A binder for this site on the Halioglobus ACP phosphodiesterase faced a mixed chemical problem. The surface was mostly helical, and its nonpolar and aromatic side chains lay among both acidic and basic ones, so a partner had to cover greasy patches without stranding the charges beside them.

Target: MNHLAHFHLAWPDRALVVGGLEGDYLKGPLPDDIDAGLRRGVRLHRLVDAYTDHHPTIAALRAKFPPELRRFAGILTDLAFDHYLTRHWETYSDLRLEDFTQMTYLSLQEHRSLLSPPARRMAQRMQDYDILSAYGDWHAVPASASRVGEKLRRGNPLTATAPALEKLRPELESAFLDFYPKLLAYAGQQRSDLAADN

Starting nanobody: QVQLVESGGGSVQPGESLRLSCQASGRIFSRMAMAWYRQAPGKQRELVARITGRRGTGYGDSAWGRFTISRDNTRNTVYLQMTSLNVEDTAVYYCNGIEIFIGPFPERDEYWGRGTQVTVSS

Computed backbone of the complex, before any changes:
């Protein structure tokens, strides 16, 4: 899953929201002196990604990608699923998307001292440019996939994903609608387990 | 590639108004955060105003209350309405655009216009 989903799954716990961002930056064993709330948030982020990466619905969706894109299906699915979260937002939240994004930015700024330097820069960019709202534009998905391709190596297939992603839109949306309720239930259980461990 | 072309600069007297325009080439304008910067001779480039795709705005200290940024996504144009101009507003004004990418990337595609001169003098 990508940023919007991680924040949504962590909501309303502000420490879990902060860890929802930091989990992209803090790798490896967690420091013993890490803030307890941030520790829980990073652990939730990692558990969400592991559940998503190994889920049968994701495996079935990967098989529907053209052969040349299958090794990138995880990245492409993560971007597309955050898009479909915006499209189906009212099913999964009582908050308007605009209110959720602003409260998320506020939470990240209020807790900026817990964020690593690169996470602080991303939090500032999110607020300055309203990045979470960009997930609402389908065309951001293939455009952002092209940026991934530019970072990997020359001639990779991610620079020309728009036609394949357009053809897969119904399958991506159907897989999201099947998967996200299961992810919500899983994340809810993991939040309870993480709270008991402390 | 996106190209940004500023227009509307010129010479005015203190207290007058001026409207700057910046037109973007290409189809990605609606996914861009847009801004105006300025640079006076011998000074660092500074933010004047910014506007997001959902039209959220922010202003630099020197512009607050006097300048208004707006955008027309159907014309791929961003505007800066400047009022109550004074001699300290004399600068080259630059259009800036940032293509917003989703995902975990720290980098962005940033585009700059060539600038338009605004001169405020008696």
């Amino acid at each position: 899953m990508n940023h919007l989903a991680h924040f949504h799954l962590a909501w309303p716990d502000r420490a879990l929201v902060v860890g929802g961002l930091e989990g992209d930056y803090l790798k490896g064993p967690l420091p013993d002196d890490i803030d307890a709330g941030l520790r829980r948030g990073v652990r939730l982020h990692r558990l969400v990604d592991a559940y998503t990466d190994h889920h049968p619905t994701i495996a079935a969706l990967r098989a529907k990608f053209p052969p040349e894109l299958r090794r990138f299906a995880g990245i492409l699915t993560d971007l597309a699923f955050d898009h479909y979260l915006t499209r189906h937002w009212e099913t999964y939240s009582d908050l308007r998307l605009e209110d959720f994004t602003q409260m998320t930015y506020l939470s990240l700024q209020e807790h900026r001292s817990l964020l690593s330097p690169p996470a602080r820069r991303m939090a500032q960019r999110m607020q300055d440019y309203d990045i979470l709202s960009a997930y609402g534009d389908w065309h951001a998905v293939p455009a952002s996939a092209s940026r991934v391709g530019e970072k990997l190596r020359r001639g990779n297939p991610l620079t020309a994903t728009a036609p394949a992603l357009e053809k897969l839109r119904p399958e991506l949306e159907s897989a999201f609608l099947d998967f996200y309720p299961k992810l919500l239930a899983y994340a809810g259980q993991q939040r309870s387990d993480l709270a008991a461990d402390n | 590639q996106v190209q940004l072309v500023e227009s509307g600069g010129g010479s005015v007297q203190p207290g007058e108004s001026l409207r700057l325009s910046c037109q973007a080439s290409g189809r990605i304008f609606s996914r861009m955060a847009m801004a105006w910067y300025r640079q006076a001779p011998g000074k660092q480039r500074e933010l004047v105003a910014r506007i997001t795709g959902r039209r959220g705005t922010g202003y630099g200290d020197s512009a607050w209350g006097r300048f208004t940024i707006s955008r027309d996504n159907t014309r791929n144009t961003v505007y800066l309405q400047m009022t109550s101009l004074n001699v300290e507003d004399t600068a080259v004004y630059y259009c800036n655009g940032i293509e917003i990418f989703i995902g975990p990337f720290p980098e962005r595609d940033e585009y700059w216009g060539r600038g338009t001169q605004v001169t405020v003098s008696s």

All structures and outcomes here came from computation, and no affinity was measured. Numbering runs sequentially along each chain, without an antibody scheme. Each mutant was built on and compared with the reference, the best design up to that point.

At the start, the binder's CDR3 lay across the target's nonpolar residues, while CDR2 arginines paired with target Asp128 and Glu98.

The Phe101→Val mutant was predicted to underperform the reference. The binder's CDR3 phenylalanine had rested against target Ala143, Ser144 and Arg147. Valine may have been too short to cover them, but the mutant could not be placed reliably on the target, so its contacts were unknown.

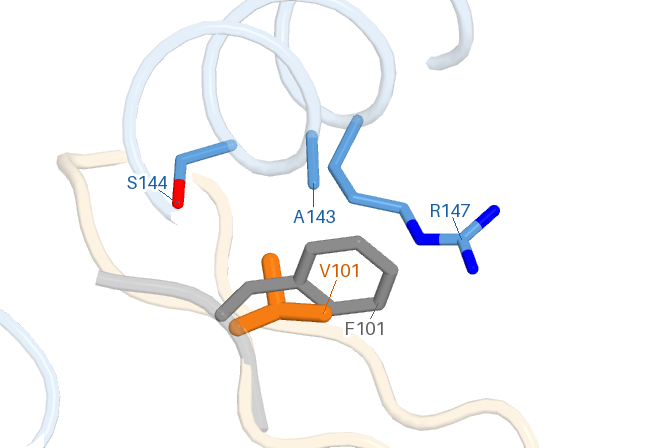
Phe101→Val beside target Ala143, Ser144 and Arg147, with the old side chain gray, the new one orange and target residues blue. The close-ups each come from a single predicted structure, whose polar contacts are dashed; the text follows the consensus of the predictions, so the two can differ.

In our computational screen, Ala33→Val with Ile102→Pro strengthened predicted binding, and this mutant became the reference. Binder residue 33, in CDR1, stayed against target Tyr129. In CDR3, proline gave up isoleucine's contacts with target Leu79 and Val141, but kept Ala134, Tyr135 and Ala140, and settled against Ser144 while preserving the backbone hydrogen bond to it. A stiffer loop or fuller coverage of Tyr129 could have helped; the two replacements were not separated.

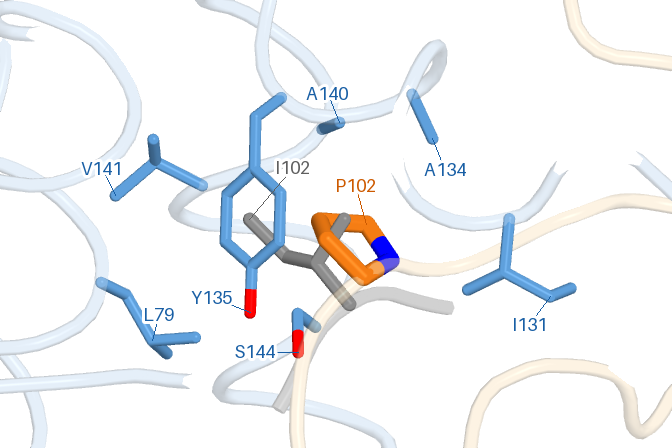
Ile102→Pro among target Leu79, Ala134, Tyr135, Ala140, Val141 and Ser144.

Following Glu110→Asp, the target was expected to be bound far better, and the replacement was carried forward. Neither acid made steady contact with the target from this CDR3 position, and binder Glu107 lost its packing against target Tyr129. The contacts did not explain the gain.

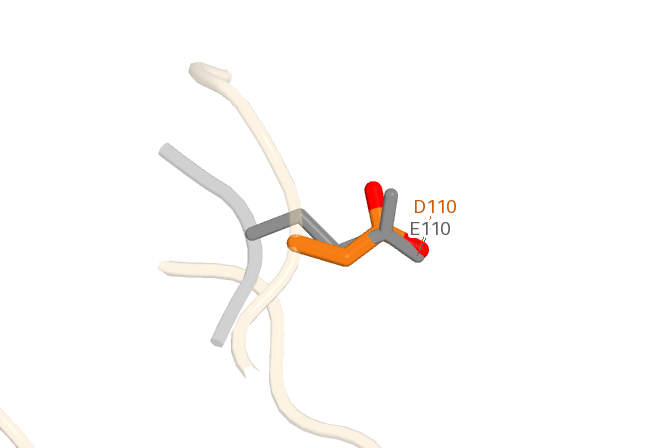
Glu110→Asp, with no target residue close enough to be drawn.

With that new reference as the baseline, Arg54→Ser lowered predicted affinity sharply. The CDR2 arginine had lain along target Glu98 and Ser133, hydrogen-bonded to Thr101 and formed a salt bridge with Asp130. Serine retained only hydrogen bonding to Asp130, which suggested that a small polar group could not substitute for arginine's reach and charge.

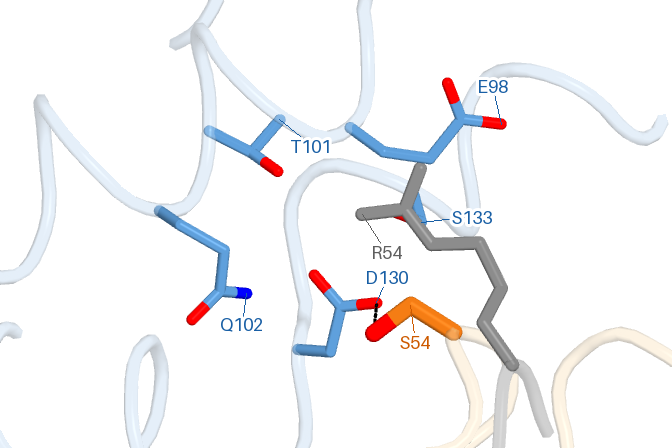
Arg54→Ser near target Glu98, Thr101, Asp130 and Ser133.

Carrying Arg31→Tyr, the binder was predicted to bind much less readily. In CDR1, arginine had touched target Asp137 and Ala140 and paired with the aspartate's charge. Tyrosine still leaned on Asp137 but left Ala140, and its neutral ring could form no salt bridge, a likely cause of the decline.

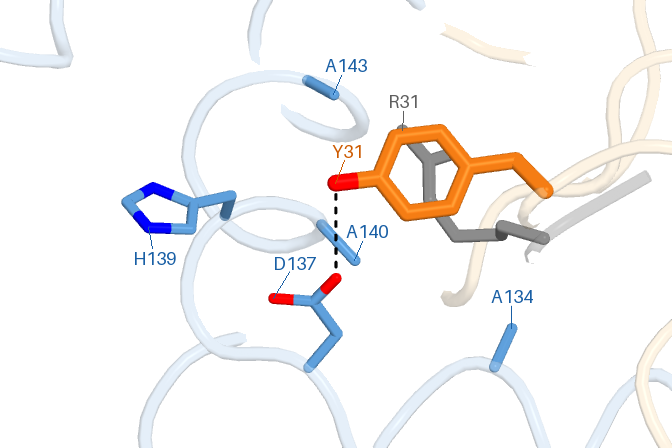
Arg31→Tyr near target Asp137, His139 and Ala140.

Mutant Arg54→Leu showed a loss in computed affinity. Leucine kept the contact with target Ser133 but none with Glu98, Thr101 or Asp130. The penalty was smaller than with serine, perhaps because leucine offered more bulk, yet hydrocarbon alone seemed a poor match for this acidic patch.

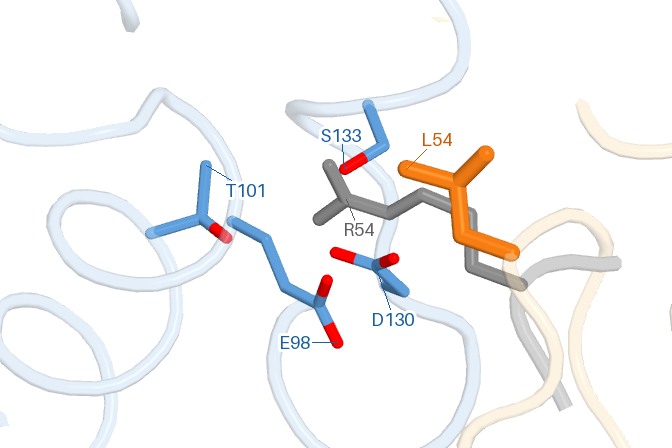
Arg54→Leu near target Glu98, Thr101, Asp130 and Ser133.

The mutant combining Pro102→Ser and Arg108→Lys fell short of the reference in predicted binding. Serine kept target Tyr135 and the backbone bond to Ser144 but lost packing on Ala134, Ala140 and Ser144, and binder Gly103 lost its hydrogen bond to Tyr135. Further along CDR3, lysine reproduced arginine's contact with target Arg147 and salt bridge to Glu150. The visible losses centered on residue 102, although neither replacement was tested alone.

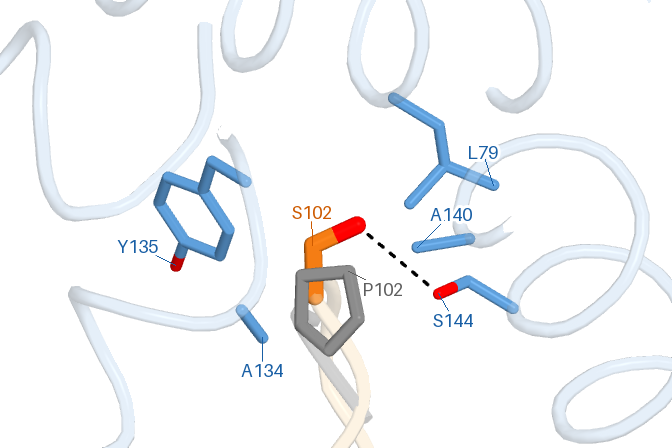
Pro102→Ser among target Leu79, Ala134, Tyr135, Ala140 and Ser144.

In the screen, Arg108→Leu was predicted to weaken binding. Leucine abandoned target Arg147 and Glu150 for Arg125 and Tyr129, and nearby CDR3 contacts rearranged. The binder's arginine had sat close to the like charge of Arg147, but its salt bridge with Glu150 apparently outweighed that repulsion.

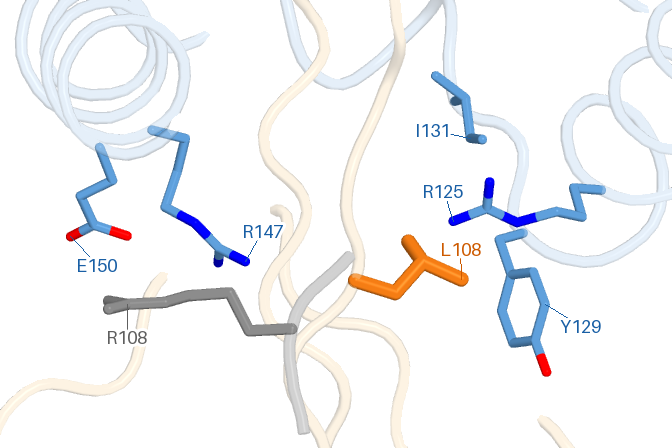
Arg108→Leu with target Arg125, Tyr129, Arg147 and Glu150.

After Ile100→Leu, the target was expected to be bound less well. This CDR3 residue still met target Tyr129 and Ile131 but no longer reached Ala134. Since the two side chains are isomers, the position of the branch probably mattered to the fit.

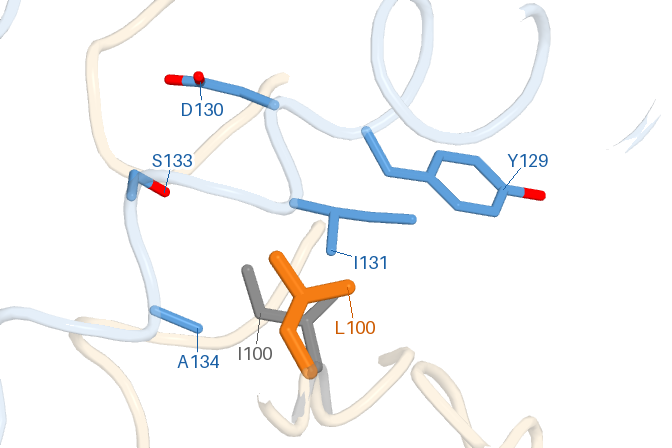
Ile100→Leu beside target Tyr129, Ile131 and Ala134.

Relative to the reference, Arg54→Val with Phe105→Asp greatly reduced predicted affinity. Valine touched only target Glu98, losing the polar bonds to Thr101 and Asp130. The CDR3 phenylalanine had covered target Arg147, Val148 and Lys151, whereas aspartate engaged only Lys151, through a salt bridge and a backbone hydrogen bond. That new charge pair did not rescue the mutant, and either replacement could have contributed to the loss.

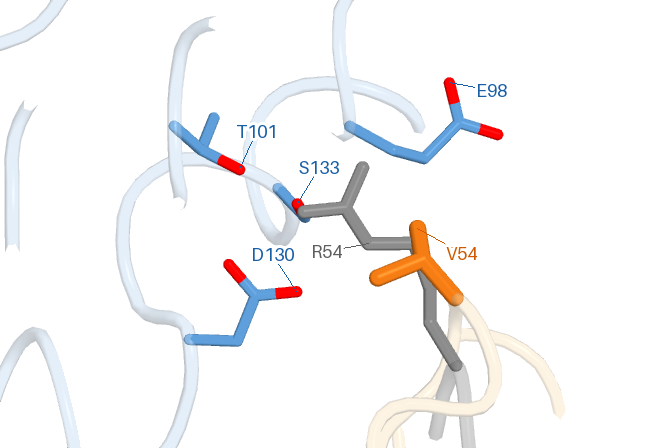
Arg54→Val near target Glu98, Thr101, Asp130 and Ser133.

With Arg31→Pro and Phe105→Leu, the binder was modelled as binding far less readily. Proline merely grazed target Asp137, with no salt bridge or Ala140 contact, while leucine retained phenylalanine's partners. The earlier tyrosine result made position 31 the likelier cause, without clearing the leucine.

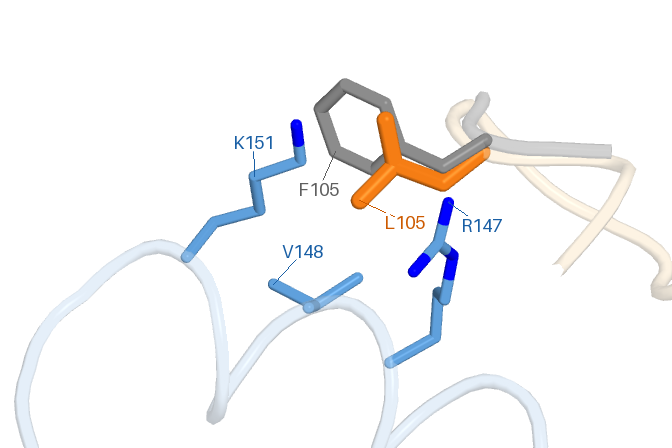
Phe105→Leu against target Arg147, Val148 and Lys151.

The pair Arg50→Gly and Phe105→Tyr gave a large loss in computed affinity. Glycine removed the CDR2 side chain that had formed a salt bridge with target Asp128, and tyrosine added a hydroxyl to the ring that had lain by Val148. No dependable binding arrangement emerged, so the effects could not be told apart.

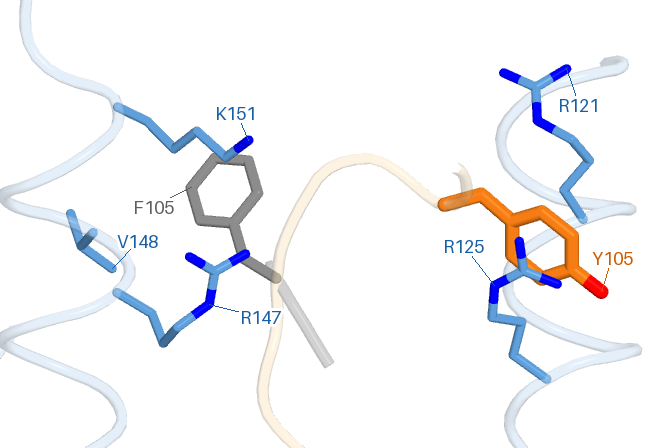
Phe105→Tyr, laid onto the reference's pose, near target Arg147, Val148 and Lys151.

The Glu107→Trp mutant was predicted to outperform the reference, and took its place. The CDR3 glutamate had formed a salt bridge with target Arg125. Tryptophan gave up that pairing but stayed against Arg125, spread onto Met122 and Tyr129, and kept the backbone hydrogen bond to Arg147. Binder Phe105 also gained a backbone bond to Arg147, while Ile100 left Tyr129. Covering these side chains with a broad ring was apparently worth more than the charge pair.

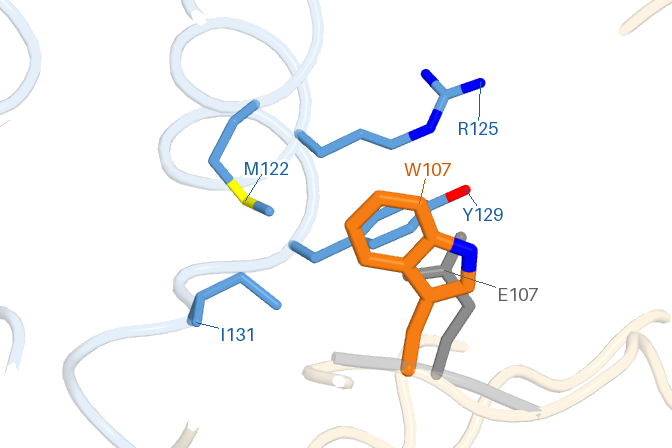
Glu107→Trp among target Met122, Arg125, Tyr129 and Ile131.

Screened on this tryptophan-bearing reference, Arg108→Leu was predicted to weaken binding severely. Leucine again traded target Arg147 and Glu150 for Arg125 and Tyr129. Binder Thr52 lost target Tyr129, and Pro102 lost Leu79 and Ser144, hinting that the arginine helped seat more than its own stretch of loop.

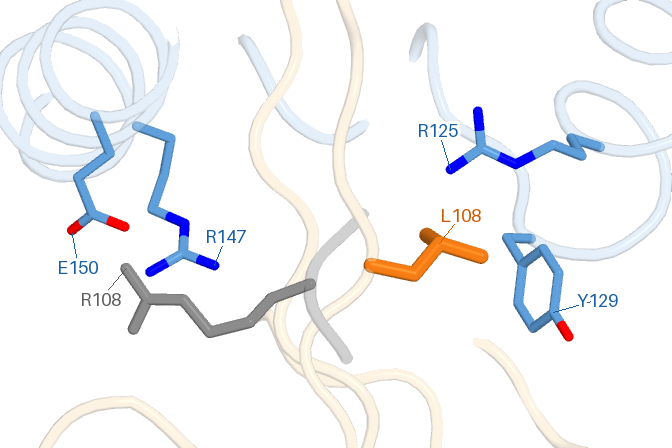
Arg108→Leu with target Arg125, Tyr129, Arg147 and Glu150.

Following Ile100→Asn, the target was expected to be bound far worse. Asparagine kept target Ile131 and hydrogen-bonded to the backbone of Tyr129 and Asp130 but, like leucine, lost Ala134. The new bonds probably did not repay the cost of burying a polar amide on a nonpolar patch.

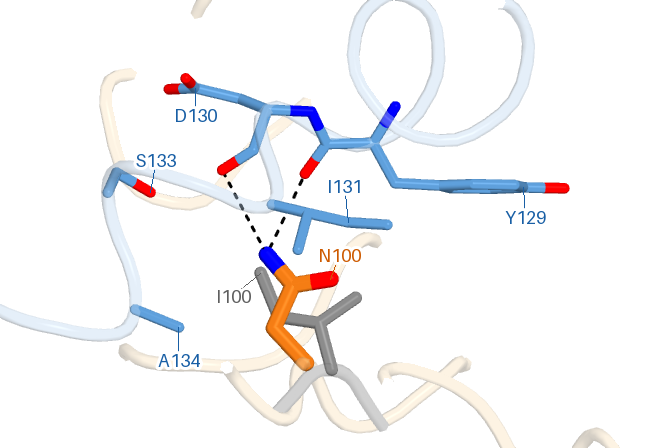
Ile100→Asn beside target Tyr129, Asp130, Ile131 and Ala134.

Against the same baseline, Pro106→Ala lowered predicted affinity steeply. Alanine still touched target Met122 and Ile131, so the local partners did not explain the drop. Elsewhere, binder Pro102 lost target Leu79 and Ser144, and Arg31 lost Ala140, consistent with the proline having held CDR3 in shape.

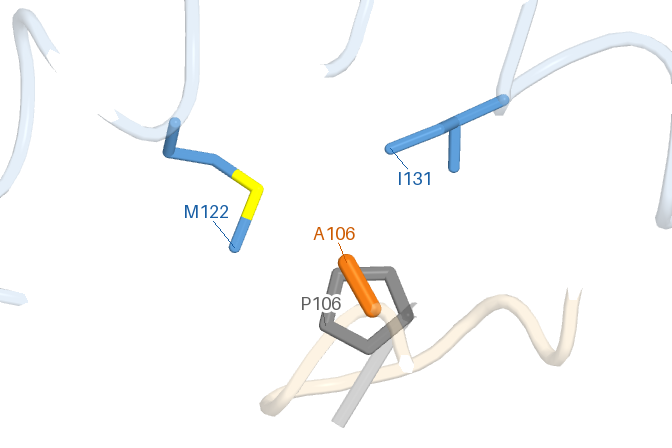
Pro106→Ala against target Met122 and Ile131.

Carrying Phe101→Met, the binder was predicted to bind about as before, and the reference was kept. Methionine covered target Ala143, Ser144 and Arg147 as phenylalanine had, though binder Gly103 moved its backbone hydrogen bond from target Tyr135 to Asn2. Taken with valine, this suggested that the position needed nonpolar reach more than an aromatic ring.

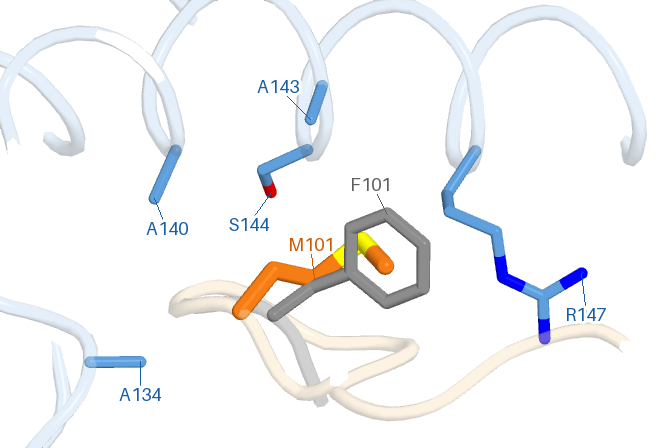
Phe101→Met beside target Ala143, Ser144 and Arg147.

Mutant Pro104→Arg with Arg108→Leu showed a large loss in computed affinity. The CDR3 proline had rested on target Ile75 and Val148. Arginine instead made a salt bridge with target Asp24 and a backbone bond to His3, close to the like charge of Lys27, and the binder shifted on the target. Leucine once more forfeited Glu150, and because it had been very costly alone, the effect of Pro104→Arg remained uncertain.

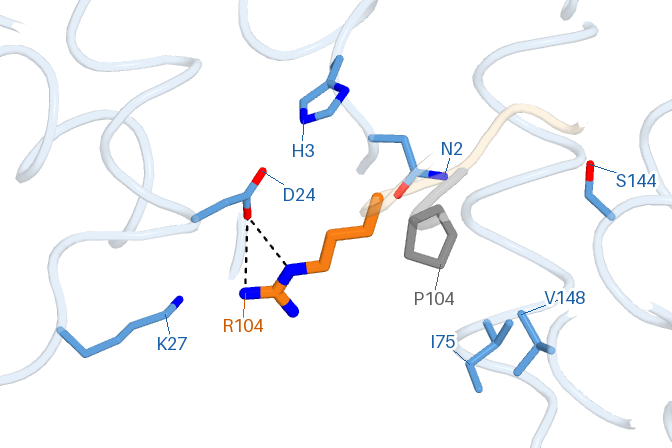
Pro104→Arg with target His3, Asp24, Lys27, Ile75 and Val148.

The best design overall carried Ala33→Val, Ile102→Pro, Glu107→Trp and Glu110→Asp. It was predicted to bind far better than the starting nanobody, with a confidently modelled interface.

Final nanobody: QVQLVESGGGSVQPGESLRLSCQASGRIFSRMVMAWYRQAPGKQRELVARITGRRGTGYGDSAWGRFTISRDNTRNTVYLQMTSLNVEDTAVYYCNGIEIFPGPFPWRDDYWGRGTQVTVSS

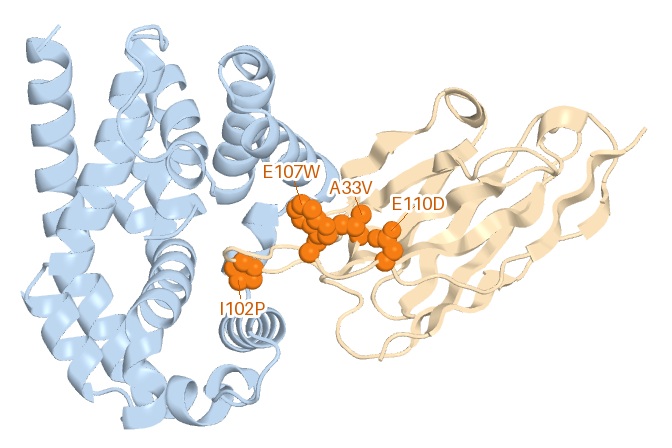
The final complex, with the target pale blue, the binder pale orange and side chains that differ from the start as orange spheres.

The predictions favored a closely fitted, largely nonpolar CDR3 flanked by positive charges. Binder arginines at 31, 54 and 108 paired with target Asp137, Asp130 and Glu150, and every mutant that neutralized one fared worse. Arg50 paired with target Asp128, though its contribution was never isolated.

Within CDR3, the models preferred isoleucine at 100 against target Ile131 and Ala134, a long nonpolar side chain at 101, proline at 106, and tryptophan at 107 over target Met122, Arg125 and Tyr129. Val33, Pro102, Pro104 and Phe105 supplied further packing, but were only ever changed in combination. Asp110 was favored for reasons the contacts did not reveal. The changes to avoid, by these predictions, were removing the flanking charges, shortening residue 101 to valine, loosening the loop at 106, and exchanging the snug packing at 100 for a different shape or a polar group.